Target, large ribosomal subunit protein uL11 from Akkermansia muciniphila: MAKEITKIIKLQINAGAANPSPPVGPALGQAGVNIMAFCKEFNAATQKQAGDLLPTVITVYKDKSFSFITKQPPGSVLLKKAAGVASGSGEPNKKKVATLSKAKLMEVVNTKLPDLNTKDPERAARILAGQARQMGIEVEGM

Starting binder, a 113-residue nanobody: DVQLVESGGGLVQPGGSLRLSCAASESISSWLNAAWYRQGPGEQRELVAVIDNDGSTWYADSVKGRFTISRDNAKNMVYLLMSNLRPEDTAVYYCNRGSRDPWGQGTQVTVSS

Backbone model:
């Protein structure tokens, strides 16, 4: 007996920090899904990404069970976080170059790889390094 | 169609207590969520407390430590015990099985010195 989908819910949810506060509680409650069960499962699945706001697609089934997937934050957000951009200055137009170590770049690569259309970490590194350069972030050794 | 009847509201002084009740026209044992909302004058409905079918609870920060939600599936009732009431708790209180139509008429709670 295949589960019939009754609703798709799309939300932005902080990793590790889902709770019944709006918009999560009312959206899930309207669909008849156990609000706290979702929060528990989402938080368990995303605790290693604490601090990230994750696009989340929740599928609700006729029996009121659910499944969900998360997507990673945009590459620009991850690169800014890894480089510490916004450290002290709100003047991005000055000649200030944040520097991103290759090790930190590879952390971003590993996080974003599932959302990129390449499976090659070195190709992903070149893609993300290019994005960093567009934002004024230098990548060491590249 | 589910019918919901909230009761137990009234006028109370700050620091006082009230126990709100919600009677449902269907068995609540199948409700995955039972919730209380409140709506102040000119405001949107605000989620105040949730209790799930396993008895786990959640409270909004504004009421945590002062309000207790409970459910009695045998009596088909949901409750909200409110203690140490403040003027900002003044609102119409509604129960719901989540955030779904239909809604009851609510019960007015007024906290005034």
């Amino acid at each position: 007996m295949a589960k019939e989908i009754t609703k798709i819910i799309k939300l932005q949810i902080n990793a590790g920090a889902a709770n019944p506060s709006p918009p999560v509680g009312p959206a899930l409650g309207q669909a008849g899904v156990n609000i706290m069960a979702f929060c528990k499962e989402f938080n368990a699945a995303t605790q290693k990404q604490a601090g990230d706001l994750l696009p989340t697609v929740i599928t609700v089934y006729k029996d009121k069970s659910f499944s969900f997937i998360t997507k990673q934050p945009p590459g620009s957000v991850l690169l800014k976080k890894a480089a510490g951009v916004a450290s002290g200055s709100g003047e991005p137009n000055k000649k200030k170059v944040a520097t991103l170590s290759k090790a930190k770049l590879m952390e971003v690569v590993n996080t974003k790889l599932p959302d990129l259309n390449t499976k090659d970490p070195e190709r992903a590194a070149r893609i993300l390094a290019g994005q960093a350069r567009q934002m004024g972030i230098e990548v060491e050794g590249m | 169609d589910v019918q919901l009847v909230e009761s137990g509201g009234g006028l109370v002084q700050p620091g006082g207590s009230l126990r709100l009740s919600c009677a449902a026209s269907e068995s609540i044992s199948s409700w995955l969520n039972a919730a209380w909302y409140r709506q102040g004058p000119g405001e949107q409905r605000e989620l105040v407390a949730v209790i799930d079918n396993d008895g786990s609870t959640w409270y909004a920060d504004s009421v945590k430590g002062r309000f207790t939600i409970s459910r009695d599936n045998a009596k088909n009732m949901v409750y909200l015990l409110m203690s140490n009431l403040r003027p900002e708790d003044t609102a119409v209180y509604y129960c719901n099985r989540g955030s779904r139509d239909p809604w009851g008429q609510g019960t007015q709670v007024t906290v005034s010195s």

The target site comprises a proline-rich loop (Asn19 to Pro22), a helical stretch (Gly25, Pro26, Gly29, Gln30), a loop from Gly32 to Asn34, and the next helix (Ile35, Met36, Lys40), with Lys64 on a nearby strand. Numbering is sequential along each chain, not an antibody scheme. All structures and outcomes here are computed predictions, not laboratory measurements. Each variant is built on and compared with the reference, the best design up to that point.

## L32N

Against the starting reference, the L32N variant wins on predicted affinity. In CDR1, Leu32 only rests against target Asn34. Asn32 keeps that contact and adds a hydrogen bond to the backbone of target Gly32, while binder Asp52 also comes to touch Asn34. A small amide probably suits this loop because it can pair with exposed backbone. L32N is carried forward.

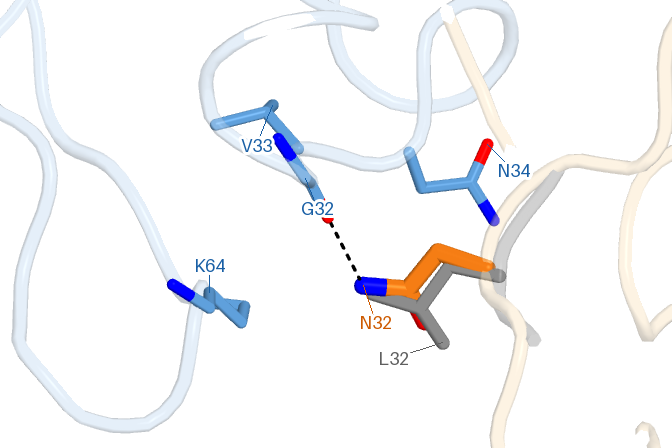
L32N, with the old side chain in gray, the new one in orange, and target Gly32, Val33, Asn34 and Lys64 in blue. These views use one predicted model apiece and draw its polar contacts as dashes; the text follows the consensus of the predictions, so the two can differ.

## T57N

T57N is predicted to be a roughly neutral change. Threonine and asparagine at this CDR2 position both only graze target Met36, so the side chain seems to contribute little. Binder Arg100 picks up a contact with target Gly32, to no evident benefit. Thr57 stays.

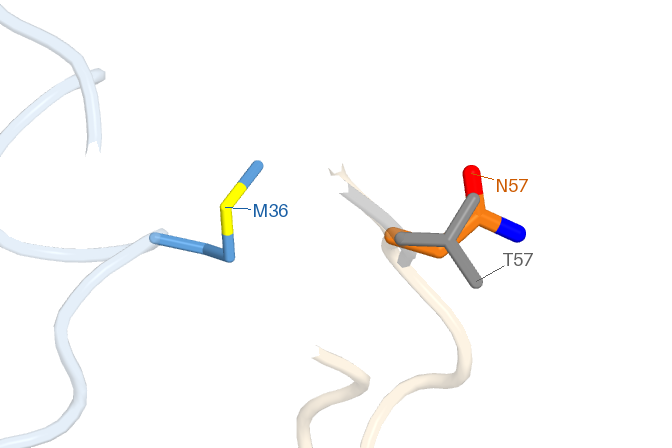
T57N beside target Met36.

## N33Y

N33Y is predicted to be strongly unfavorable for binding. Asn33, in CDR1, hydrogen bonds to the backbone of target Val33 and Ile35. Tyrosine instead bonds to the backbone of target Pro20 and lies against Gly25, Pro26 and Ile35. The binder shifts, and its Asn32 and Asp52 lose their hold on the target's Gly32–Asn34 loop. The ring is probably too large for the original fit. Asn33 stays.

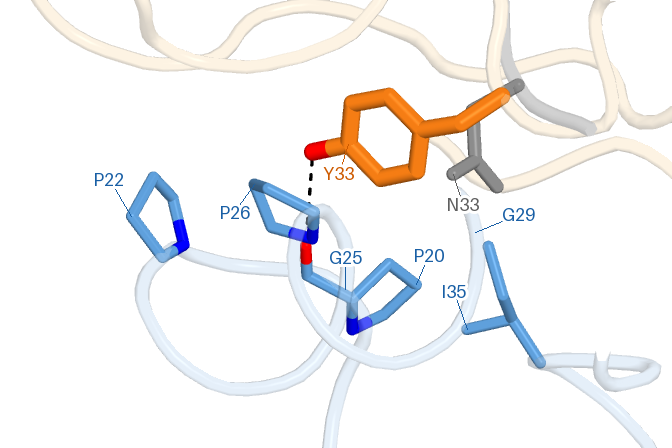
N33Y near target Pro20, Gly25, Pro26 and Ile35, with the old binder laid onto the new pose.

## S99Y + R100K

The binder carrying S99Y + R100K outperforms the reference in modelled binding. In CDR3, Ser99 touches target Pro26 and Gln30. Tyr99 keeps the Pro26 contact, a natural one for an aromatic ring, and bonds to Gln30 through its own backbone. Lys100 keeps the arginine's contact with target Gln30 but leaves Gly29 and no longer sits close to the like-charged Lys64.

Binder Gly98 also gains a backbone-to-backbone hydrogen bond with target Gln30, and binder Asp52 gains a hydrogen bond to target Asn34. This variant alone cannot divide the credit, and both edits are carried forward.

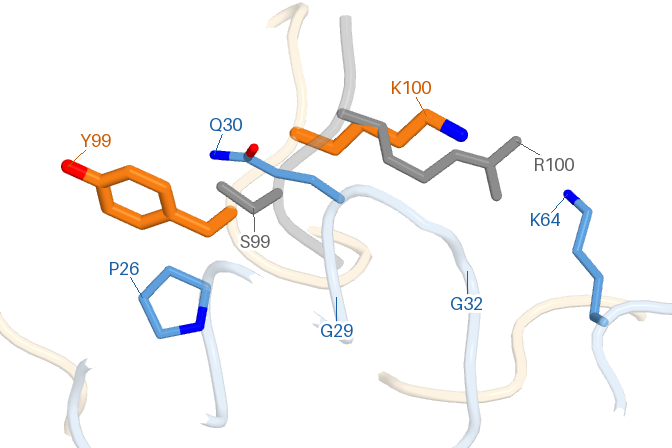
S99Y + R100K with target Pro26, Gly29, Gln30 and Lys64.

## Y99P

Y99P loses heavily to the reference on predicted affinity, and the binder has no reliable placement. Proline removes the ring that meets target Pro26, lacks a backbone NH and constrains CDR3, any of which could disturb the hold on target Gln30. Tyr99 stays.

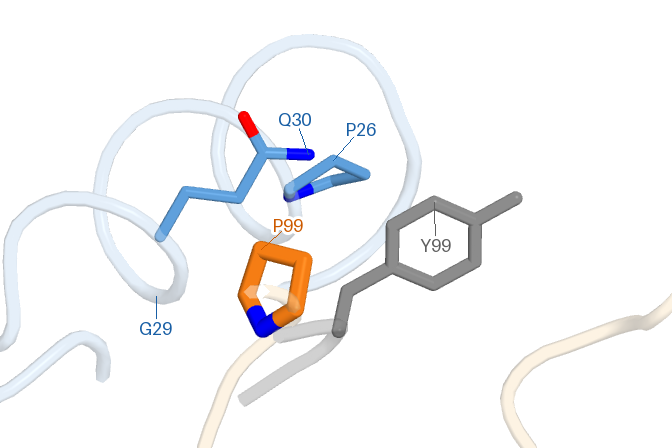
Y99P laid onto the earlier design's pose, near target Pro26, Gly29 and Gln30.

## N33K + V50D + D52L

The prediction marks N33K + V50D + D52L as a much worse binder, with no dependable pose. The edits remove the bonds from Asn33 to the target backbone and from Asp52 to target Asn34, and put a charge where Val50 brushes the nonpolar target Pro20. Each is a plausible cause, and none is kept.

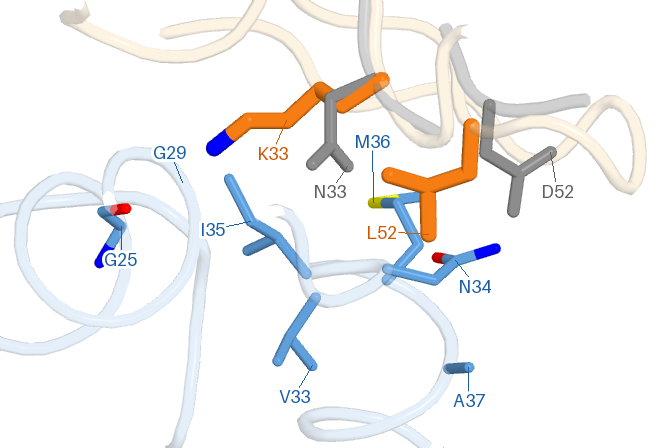
N33K and D52L laid onto the earlier design's pose, near target Val33, Asn34, Ile35 and Met36.

## G98D + Y99F

G98D + Y99F is unfavorable for predicted binding. Asp98 merely skims target Gly29 and Gln30, without the glycine's backbone bond. Phe99 retains the tyrosine's contacts and spreads onto target Gly25, Gly29 and Ile35.

Binder Asp52 gains bonds to the backbone of target Ile35 and Met36, but binder Asn33 loses both of its backbone bonds, and binder Asn32 trades packing on target Asn34 for Gly32. The lost bonds apparently outweigh the gains. Neither edit is kept.

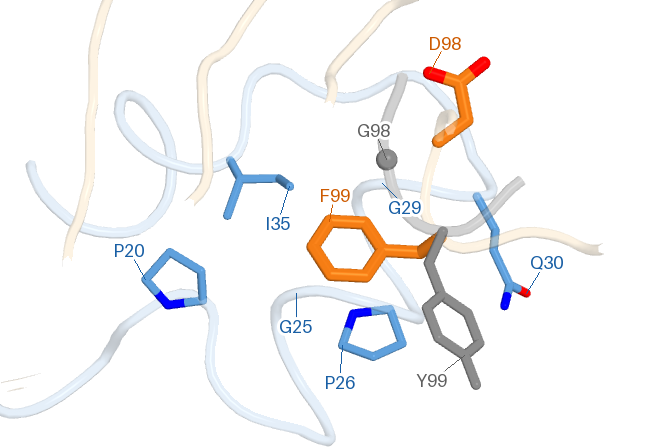
G98D + Y99F with target Gly25, Pro26, Gly29, Gln30 and Ile35.

## K100R

With K100R, the binder about matches the reference in predicted binding. Arginine touches target Gly29 as well as Gln30, and binder Tyr99 now leans on Gln30 too. Either long, basic side chain seems to serve, which suggests that the earlier gain from S99Y + R100K came mainly from the tyrosine. Lys100 stays.

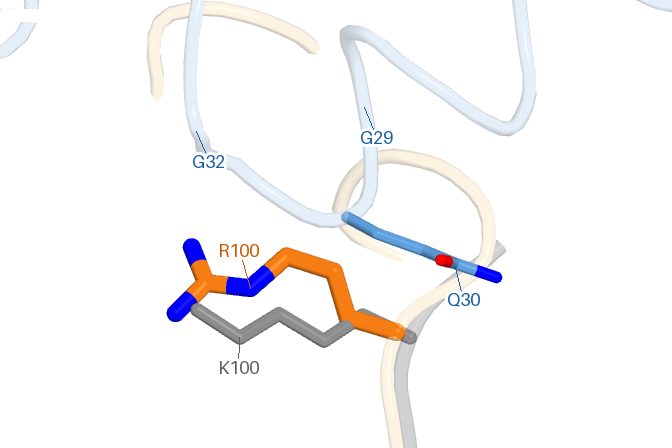
K100R against target Gly29, Gln30 and Gly32.

## N32Y + V50D

Against the reference, N32Y + V50D loses by a wide margin on computed affinity, and its placement is uncertain. Tyrosine replaces the compact amide bonded to the backbone of target Gly32, and aspartate again brings charge next to target Pro20. Either could be responsible, and both are dropped.

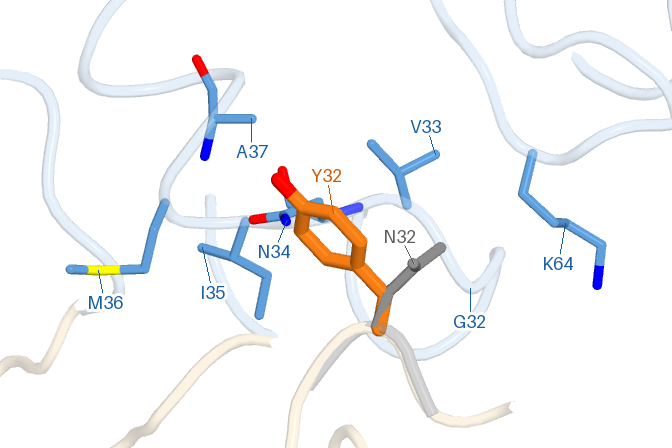
N32Y laid onto the earlier design's pose, near target Gly32, Val33 and Asn34.

## Y99T + K100R

Y99T + K100R is expected to be a far worse binder. Thr99 gives up both the contact with target Pro26 and the backbone bond to Gln30, which it now hardly reaches. Arg100 rests on Gln30 as lysine does. New contacts from binder Asn53 to target Asn34 and from binder Trp58 to target Ser21 do not compensate. Since K100R alone is about neutral, Y99T is the likely cause. The reference stands.

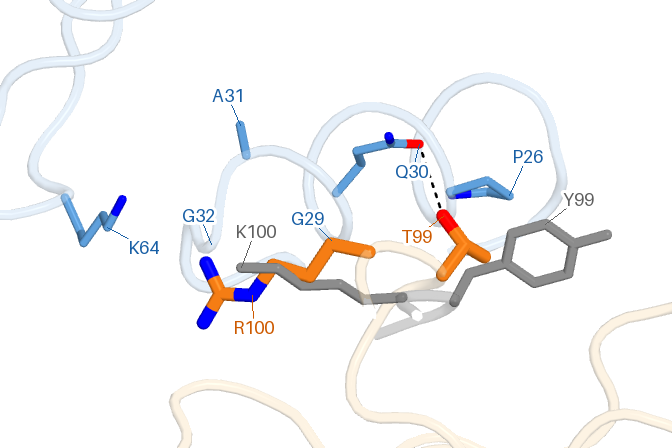
Y99T + K100R with target Pro26, Gly29 and Gln30.

## N32D

N32D is predicted to be unfavorable for binding. Aspartate still touches target Asn34 but loses the bond to the Gly32 backbone, probably because a carboxylate cannot donate a hydrogen bond to a carbonyl. Binder Asn33 slides toward target Asn34 and Met36, giving up its Val33 bond and Ile35 packing, and binder Asp52 packs less on Asn34. Asn32 stays.

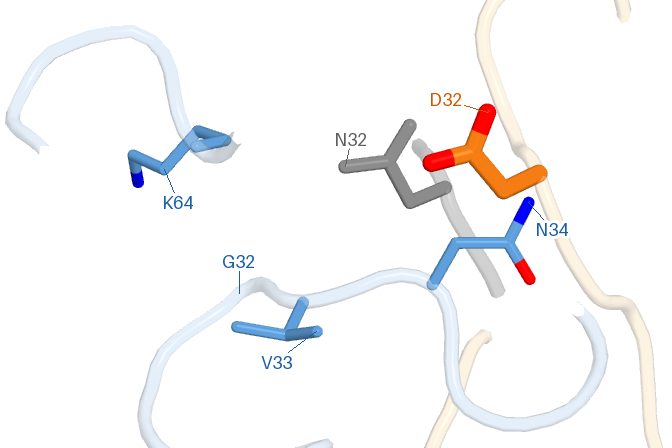
N32D beside target Gly32, Val33 and Asn34.

## N33F + D52S + W58L

The binder carrying N33F + D52S + W58L falls far below the reference in modelled binding and finds no clear pose. Phenylalanine cannot make the side-chain hydrogen bonds of Asn33, serine may be too short to reach target Asn34, and leucine offers target Pro20 less surface than the CDR2 tryptophan. The effects cannot be separated, and all three edits are dropped.

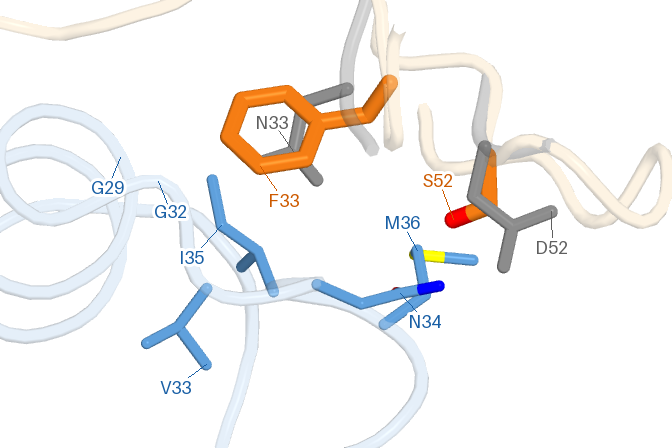
N33F and D52S laid onto the earlier design's pose, near target Val33, Asn34, Ile35 and Met36.

## D52Q + G98R

D52Q + G98R loses heavily on predicted affinity, with no trustworthy pose to inspect. Glutamine lengthens and neutralizes the side chain bonded to target Asn34. Arginine adds bulk where Gly98 brings the binder backbone up to target Gln30, so crowding is one possible cause. Neither edit is kept.

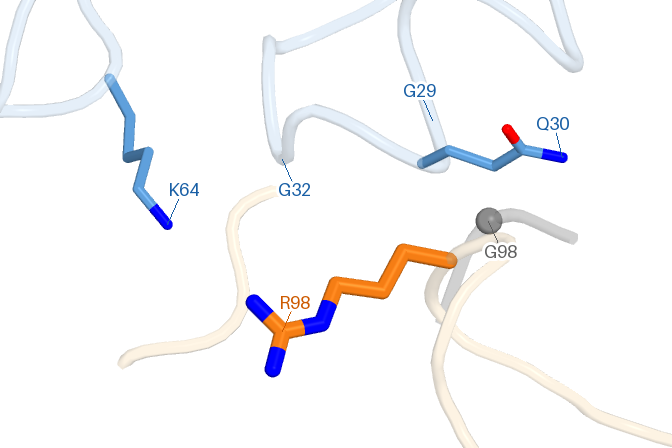
G98R laid onto the earlier design's pose, near target Gly29, Gln30 and Lys64.

## N32Y + Y99F + K100L

N32Y + Y99F + K100L is predicted to be a much worse binder, and its position on the target is unresolved. It gives up the amide bonded to target Gly32, the hydroxyl of Tyr99 and the basic side chain beside target Gln30. Both variants containing N32Y fare badly, but neither isolates it. The reference is unchanged.

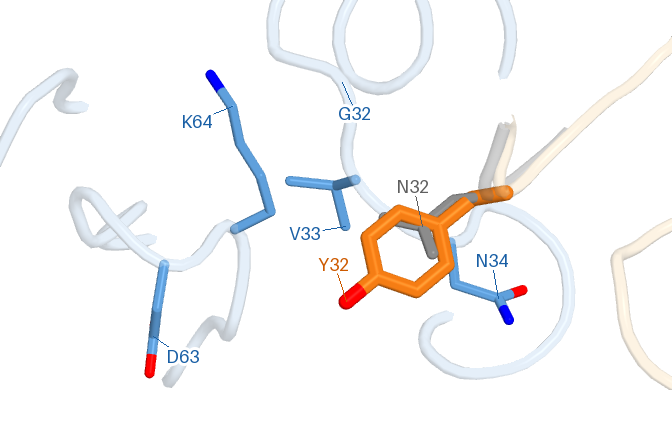
N32Y with target Gly32, Val33, Asn34 and Lys64.

## V50I + S56D + K100R

V50I + S56D + K100R is favorable for predicted binding. In CDR2, Val50 only brushes target Pro20, whereas the larger Ile50 nestles against the nonpolar Pro20, Ile35 and Met36. Asp56 exchanges the serine's contact with target Met36 for a salt bridge to Lys40. Arg100 adds target Gly29 to its Gln30 contact.

Binder Tyr99 gains a bond to the backbone of target Pro20 and a contact with Ile35, while binder Gly98 loses its bond to Gln30. As K100R alone is about neutral, the gain probably comes from one or both CDR2 edits. All three are carried forward.

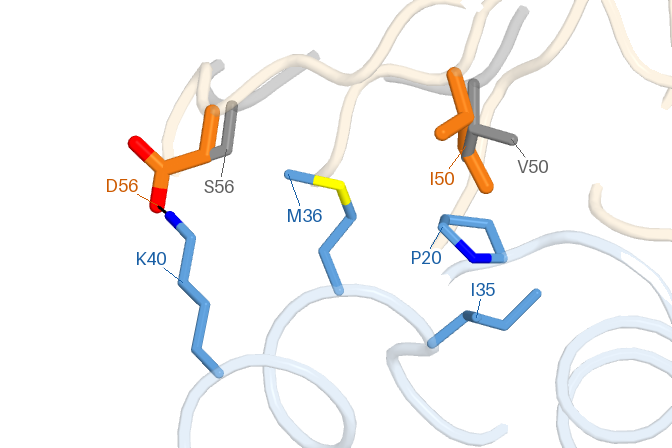
V50I and S56D with target Pro20, Ile35, Met36 and Lys40.

## N33R + R100I

With N33R + R100I, the binder falls far short of the new reference in computed binding and cannot be placed with confidence. A long, charged arginine replaces the amide bonded to the backbone of target Val33 and Ile35, and a branched, nonpolar isoleucine replaces the arginine lying over target Gly29 and Gln30. The loss fits the other replacements of Asn33, though R100I may contribute. Both are dropped.

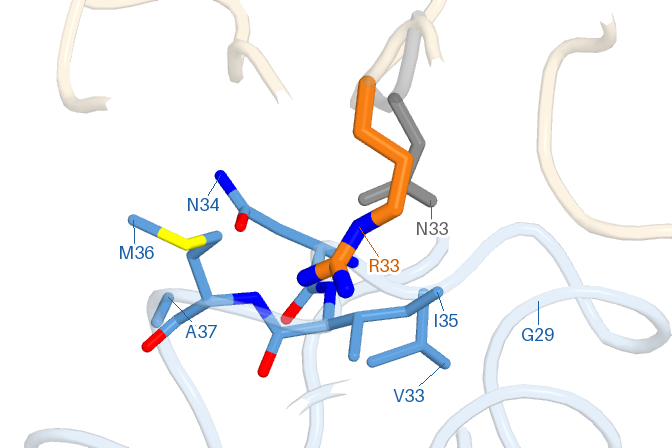
N33R laid onto the earlier design's pose, near target Val33, Asn34 and Ile35.

## N32R + D52Y

Against the reference, N32R + D52Y loses badly on predicted affinity, again without a credible pose. Binder Asn32 and Asp52 both touch target Asn34 and each supplies a hydrogen bond to its loop. Two much larger side chains probably disrupt that close fit. Neither is kept.

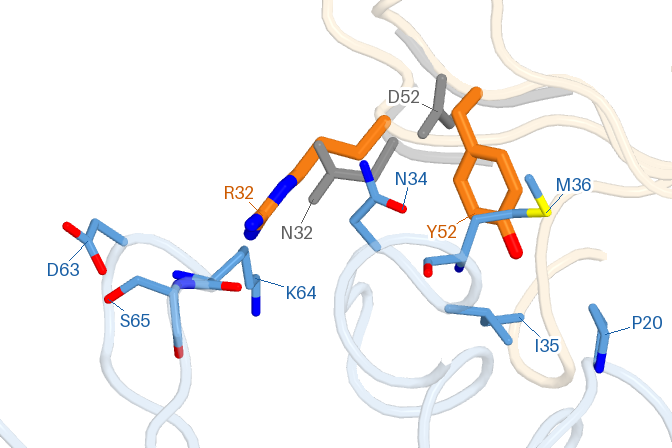
N32R + D52Y laid onto the earlier design's pose, near target Asn34, Ile35, Met36 and Lys64.

## What the target wants

The best design overall carries L32N + V50I + S56D + S99Y, with position 100 back at its original arginine. It is predicted to bind far better than the start, and its modelled interface is confident.

Final sequence: DVQLVESGGGLVQPGGSLRLSCAASESISSWNNAAWYRQGPGEQRELVAIIDNDGDTWYADSVKGRFTISRDNAKNMVYLLMSNLRPEDTAVYYCNRGYRDPWGQGTQVTVSS

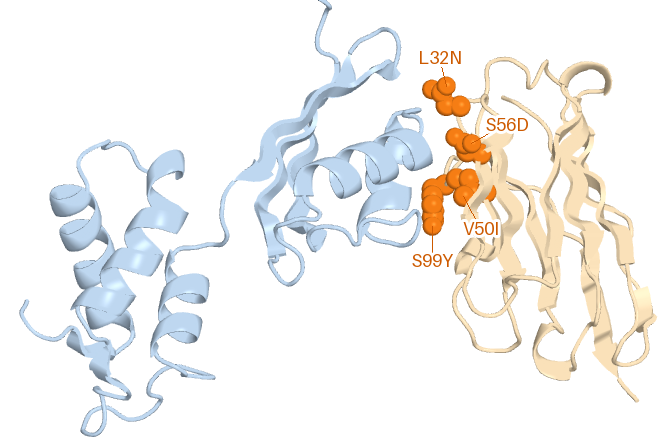
The final complex, with the target in pale blue, the binder in pale orange and side chains that differ from the start as orange spheres.

The predictions favor short, polar side chains against the target's Gly32–Ile35 segment. Binder Asn32 and Asn33 bond to its backbone, and binder Asp52 bonds to Asn34.

They also favor nonpolar cover for target Pro20, Ile35 and Met36, supplied by binder Leu47, Ile50 and Trp58, along with an acid at binder position 56 facing target Lys40. Ile50 and Asp56 are only tested together. In CDR3, tyrosine at 99 spans target Gly25, Pro26 and Ile35 and bonds to the Pro20 backbone, while arginine or lysine at 100 can rest on target Gln30.

The clearest things to avoid in the binder are tyrosine at 33, aspartate at 32, and proline or threonine at 99. Other replacements at 33, bulky residues at 32, changes to Asp52 or Gly98, and aspartate at 50 also fare poorly, but are seen only in combinations. Across these predictions, extra contacts do not pay when they come at the cost of the Asn32 and Asn33 bonds to the target backbone.